User: The target is the phosphohistidine phosphatase SixA from Anaerolineae.

Target sequence: MLWPNCPMNLPNFLRRRYRRGIRSMKNRVYLVQHGQAKDKEEDAERPLTPEGRRQTARIAELAARLDLGVAEIWHSGKTRAAETAAIFGSALGLMNLEKKSVLAVEGLNPTDNVKPVANGLAGETRSMMLVGHLPFMPRLAGQMINHDAEKSPVEFQHSGIICLVREATGWRVDWQLNPGNSA

Starting minibinder: MSKAVLEGSLTRYKEKYEILADIPNSEEFQKLSKKEKKKYKKEIEKEMKKVEKKYKEIEELFKEQQ

Predicted complex (target, then binder):
Amino acid sequence: MLWPNCPMNLPNFLRRRYRRGIRSMKNRVYLVQHGQAKDKEEDAERPLTPEGRRQTARIAELAARLDLGVAEIWHSGKTRAAETAAIFGSALGLMNLEKKSVLAVEGLNPTDNVKPVANGLAGETRSMMLVGHLPFMPRLAGQMINHDAEKSPVEFQHSGIICLVREATGWRVDWQLNPGNSA
Amino acid sequence: MSKAVLEGSLTRYKEKYEILADIPNSEEFQKLSKKEKKKYKKEIEKEMKKVEKKYKEIEELFKEQQ
């Protein structure tokens, strides 16, 4: 899908013009490391800790005030990532939509190859949020920004958001929002 | 909230506002009847007001960070 719904009651040819305009905007990708999770020894499923849930909710509420325009949230399917994505999805108004917009997708596991995801995002015109893991997320950022997964220019914190904005030949860090930086 | 986060958000709202404001300048819009232009311009202006409201809300947060 190349565009969100047109919020106006316009004839189809004007709705298409609106959607073309939206597609021409520099889209953004929001990279998120899952919230603080329990150790495997404590709980094999590694759900978020109470602290992890609280910090994720706080960041998600701040993000909601910015109206990020996120079309979908993709996560790895691991419990900690799914729970983080659900908290963001609820805050961003994505959980009660007719079309499911918070999705488990393949290729976001901690040790997965970053290139397929980076290539897919290169073709994406919508703004997307991805919830994943170390070392995948910094390697993905390095691939997207520097075309080298080993040269990440950013450091992730649990529940933190790194916003990448599209450039002509790649992506640039636009901003970073972390739980500890908002106090 | 950092200055960079707020500036990024303001930029996005400004871009969306400009897209909306430009629809009436298009050739396909200009070919509409006077009645149709009035009807659809009203719809566009309604959406522009929503975007402007969001822009002002973020702008106030930015001023509070100064």

All structures and outcomes here come from computer prediction, with nothing measured in a lab.

For the first round, what would you expect the binder mutation E15R to do to binding strength, if anything?

Model: Probably nothing, so the starting design remains the reference. Glutamate and arginine both lie against target M25 from this spot on the binder's first helix, and binder K16 now meets M25 too. That contact seems indifferent to charge.

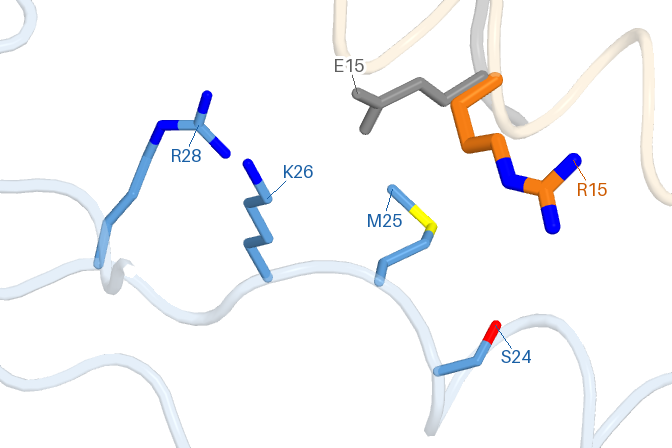
E15R near target M25 and R28, with the old side chain gray, the new one orange and target residues blue. Each close-up shows one of several predicted models, with close polar atoms joined by dashes; the text counts only contacts that most of the models share.

User: Is predicted binding tighter or looser after I23F?

Model: Much looser, and the reference stays. Binder I23, on the first helix, touches target Y18, while phenylalanine also reaches L10, L14 and R17. Despite some gains elsewhere, binder L20, E28 and F29 lose their packing against target M8, R17 and L14, respectively. The ring may crowd out its neighbors.

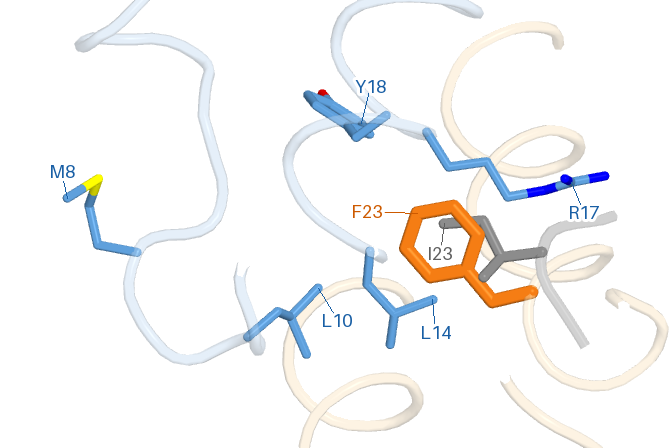
I23F among target L10, L14, R17 and Y18.

User: Is the E43T variant predicted to hold the target as well as the reference does?

Model: Yes, about as well, and it is not kept. On the third helix, binder E43 rests against target N9 and hydrogen-bonds to its backbone. Threonine instead touches target M8 and L10, apparently an even trade.

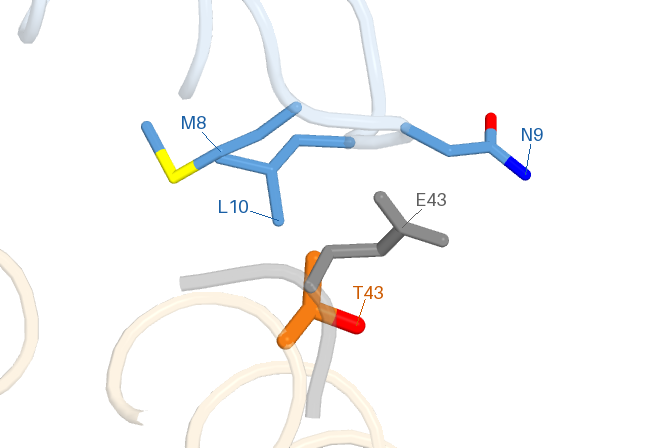
E43T beside target M8, N9 and L10.

User: In what direction, if any, would I19A move predicted binding?

Model: Sharply downward, so I19 stays. This first-helix isoleucine fits against target G21, I22 and M25. The alanine variant cannot be placed reliably on the target, leaving no new contacts to compare, but a lone methyl group is probably too small to cover this patch.

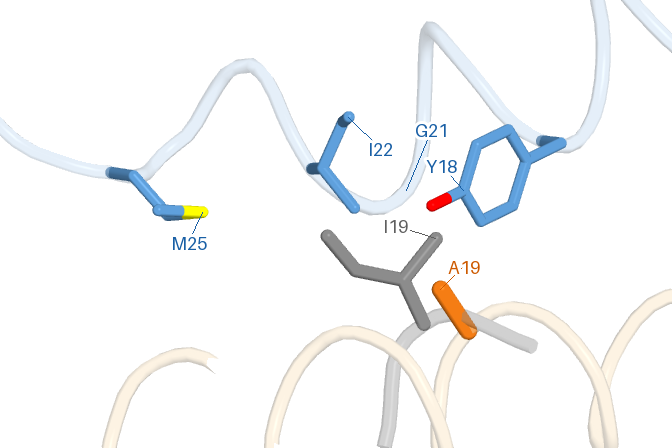
I19A with target G21, I22 and M25.

User: What effect, if any, would you expect from K16H?

Model: Much stronger predicted binding, making this the new reference. Binder K16, on the first helix, only grazes target Y18, I22 and M25. Histidine hydrogen-bonds to Y18 and nestles against both Y18 and I22, while binder E64 gains a salt bridge to target R65. A compact polar ring likely suits this partly greasy site better than a flexible, charged chain.

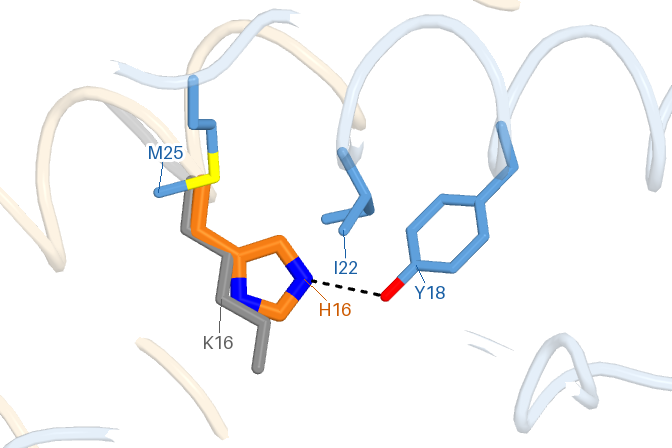
K16H beside target Y18, I22 and M25.

User: Tighter or looser in the prediction once Y13F is added?

Model: Tighter, and the reference now carries both K16H and Y13F. Binder Y13, on the first helix, hydrogen-bonds to target D67, whereas phenylalanine simply leans against it. Binder A4 also loses contact with target W175. These contacts do not readily explain the gain, though the hydroxyl's bond may not repay the cost of shedding water.

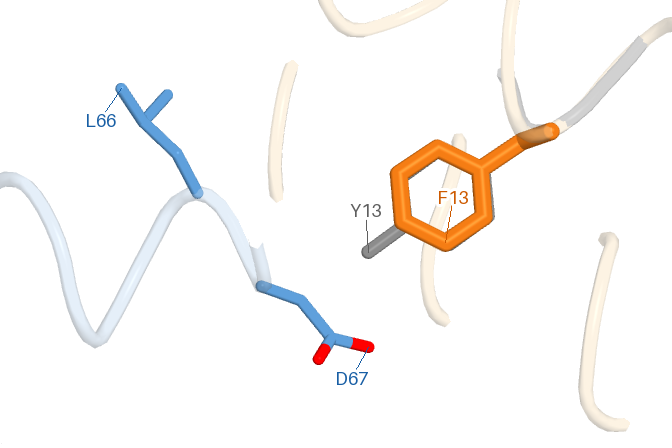
Y13F next to target L66 and D67.

User: With G8A, is the binder expected to hold on as well as before?

Model: No, its predicted hold is far weaker, so glycine stays. Both residues only skim target D174 and W175 from the first helix. Elsewhere, some packing is gained, but binder V5 and L61 let go of target L177 and L66, and binder E64 loses its salt bridge. The added methyl may shift how the helix sits, although the local contacts show no clear cause.

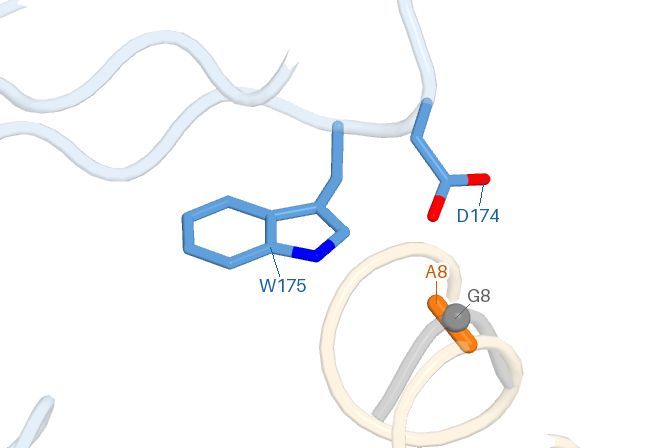
G8A facing target D174 and W175.

User: Which way, if any, would E28R move computed binding?

Model: It stays about level, and the reference is unchanged. Binder E28, on the second helix, forms salt bridges with target R17 and R20. Arginine gives up both and sits near the like-charged target R16, yet still touches target F13. Those bridges appear to add little overall.

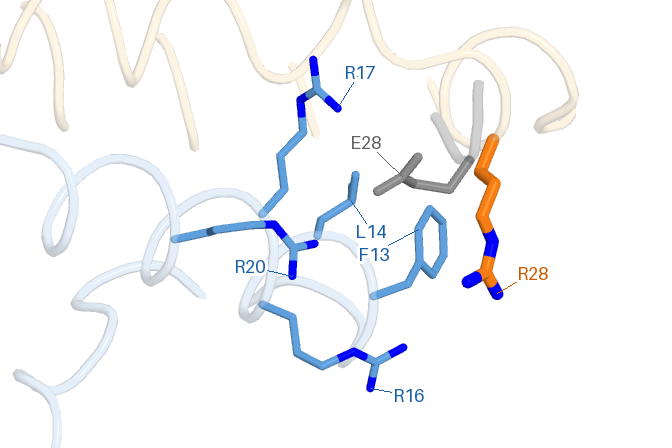
E28R with target F13, R16, R17 and R20.

User: What would you expect Y40L to do to binding strength?

Model: Probably weaken it, so Y40 is retained. Both side chains reach target L10 and P11 from the third helix. With leucine, however, binder H16 loses target I22 and binder E28 loses both salt bridges. The larger aromatic ring may help position the rest of the binder.

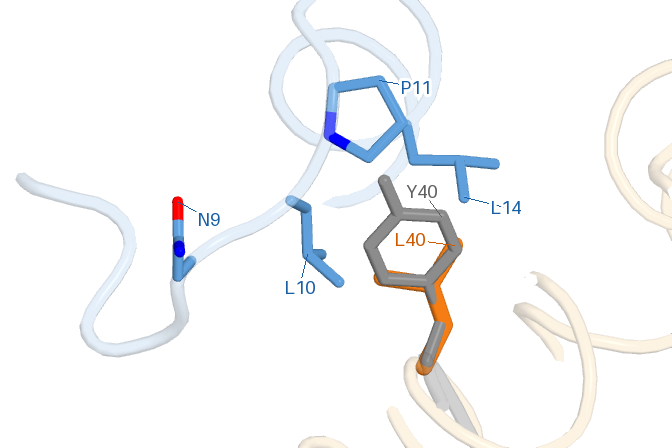
Y40L near target L10, P11 and L14.

User: Should we expect tighter or looser binding after E43I?

Model: Neither, really, in the prediction, and the reference stands. Like threonine, isoleucine exchanges the hydrogen bond to target N9 for contact with M8 and L10. Binder Y40 and I44 also pick up target L14 and L10. This position seems to accept either polar or nonpolar contacts.

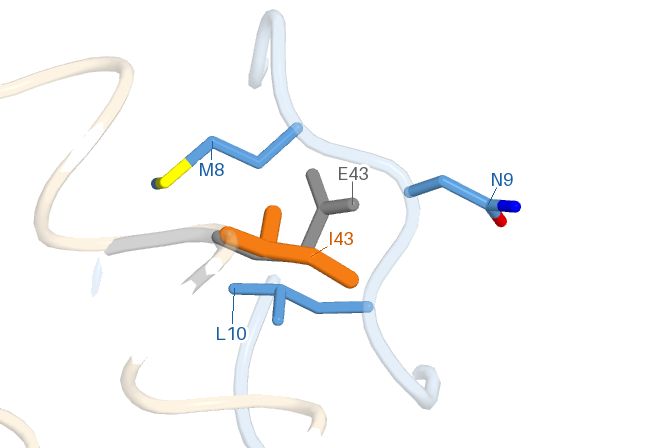
E43I alongside target M8, N9 and L10.

User: Does the modelled F29Y variant grip the target as well as the reference?

Model: Yes, about equally, and it is not carried forward. Either ring rests on target L14 from the binder's second helix. The added hydroxyl finds no partner on the target and seems to cost nothing.

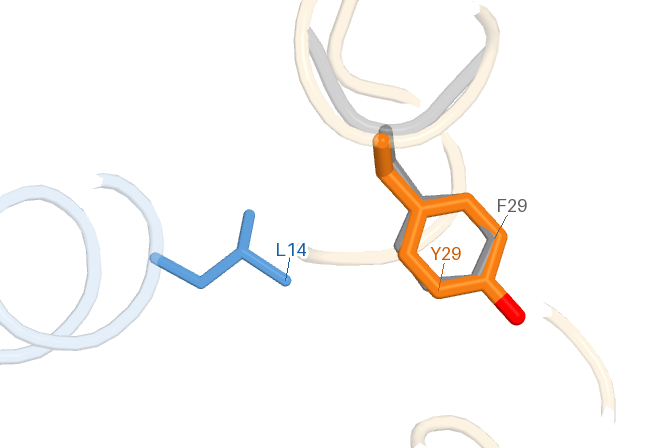
F29Y beside target L14.

User: Where, if anywhere, would I44E take predicted binding?

Model: Far downward, so I44 stays. Glutamate still touches target M8 from the third helix, but placing a charge against that greasy side chain is probably costly. Binder H16 also loses target I22, and binder E28 loses its bridge to target R20. New contacts from binder F13 and H16 to target W3 evidently fail to compensate.

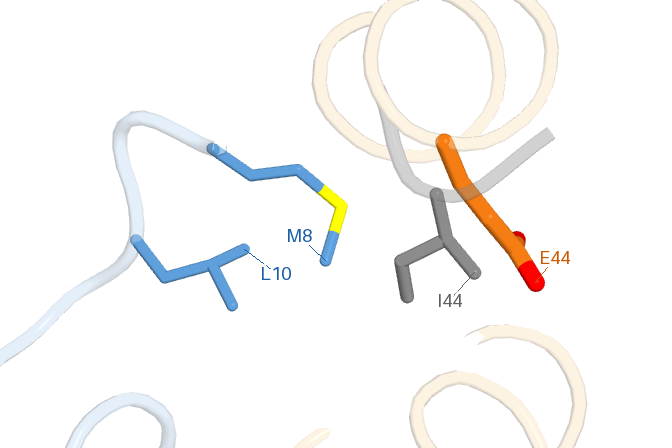
I44E near target M8 and L10.

User: How would you expect I19T to affect binding, if at all?

Model: It is predicted to weaken it, and the reference is unchanged. Threonine keeps isoleucine's contact with target G21 but loses I22 and M25. Binder H16 also shifts its packing from target Y18 to M25. Together with the alanine result, this suggests that position 19 needs nonpolar bulk.

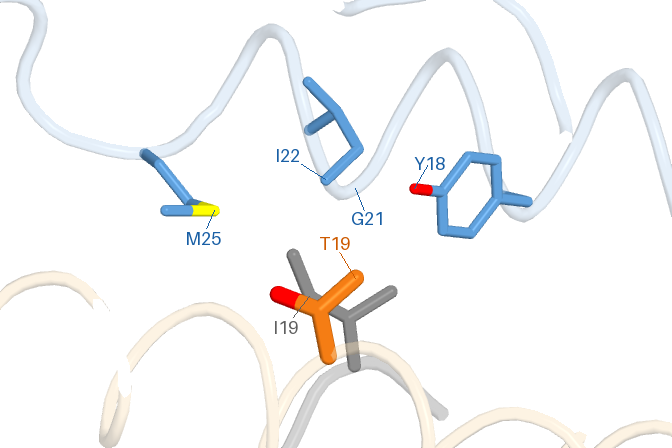
I19T among target Y18, G21, I22 and M25.

User: Is computed binding tighter or looser with V5L?

Model: Looser, so valine stays. Early in the first helix, both residues contact target L66, W175 and L177. Meanwhile, binder L61 replaces binder Q65 against target L62. So small a change hardly explains the result, though leucine may fit the space less well.

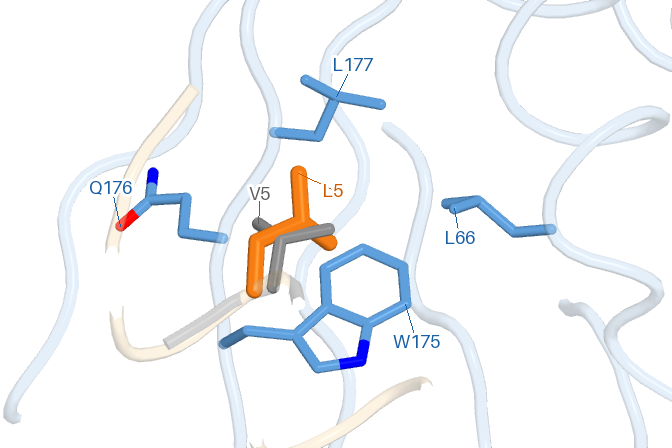
V5L with target L66, W175 and L177.

User: Would the E47L variant be expected to hold on as well as the reference?

Model: No, it is predicted to hold on less well and is set aside. Binder E47, on the third helix, spans target P7 and M8, while leucine touches only M8. Binder L20 and I44 lose M8, and binder E43 loses its hydrogen bond to target N9. Binder R12 and F13 gain contacts elsewhere, but loosening along this target loop probably outweighs them.

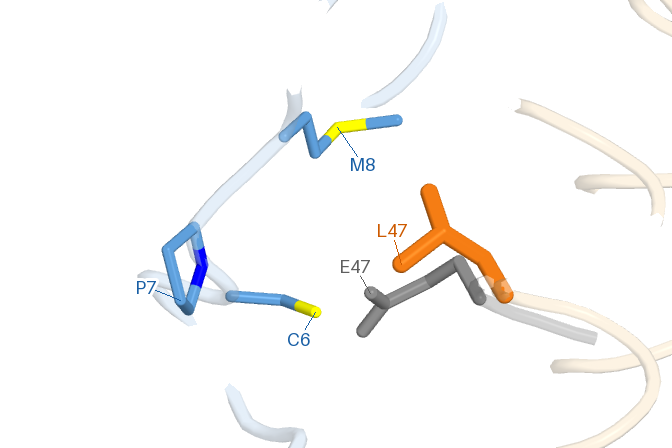
E47L beside target C6, P7 and M8.

User: Which design is best overall?

Model: The one carrying K16H and Y13F, which is predicted to bind far better than the start and has a confidently modelled interface.

Final sequence: MSKAVLEGSLTRFKEHYEILADIPNSEEFQKLSKKEKKKYKKEIEKEMKKVEKKYKEIEELFKEQQ

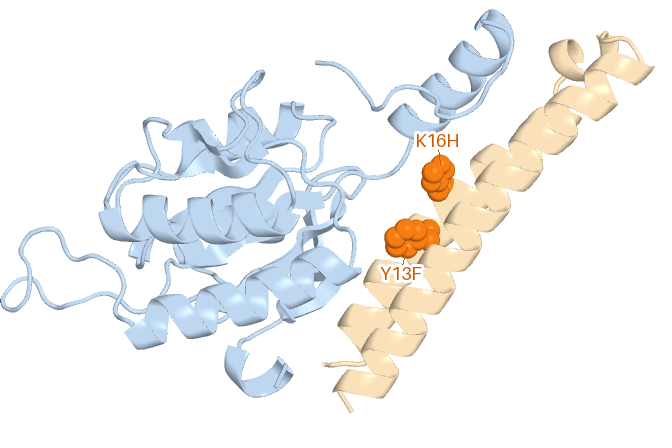
The final complex, with the target pale blue, the binder pale orange and the side chains changed by Y13F and K16H as orange spheres.

User: What does this target want from a binder?

Model: On the binder's first helix, the predictions favor histidine at 16 against target Y18 and I22, phenylalanine at 13 against target D67, and isoleucine at 19 across target G21, I22 and M25. On the third helix, they favor keeping Y40, I44 and E47 along the target loop from P7 to P11. Binder positions 15, 28, 29 and 43 tolerate the mutations tried, including charge reversal at 15 and 28.

The predictions argue against enlarging binder V5, G8 or I23, shrinking I19, putting a negative charge at 44, or using leucine at 40 or 47. They favor side chains that fit their own site while leaving their neighbors' packing intact.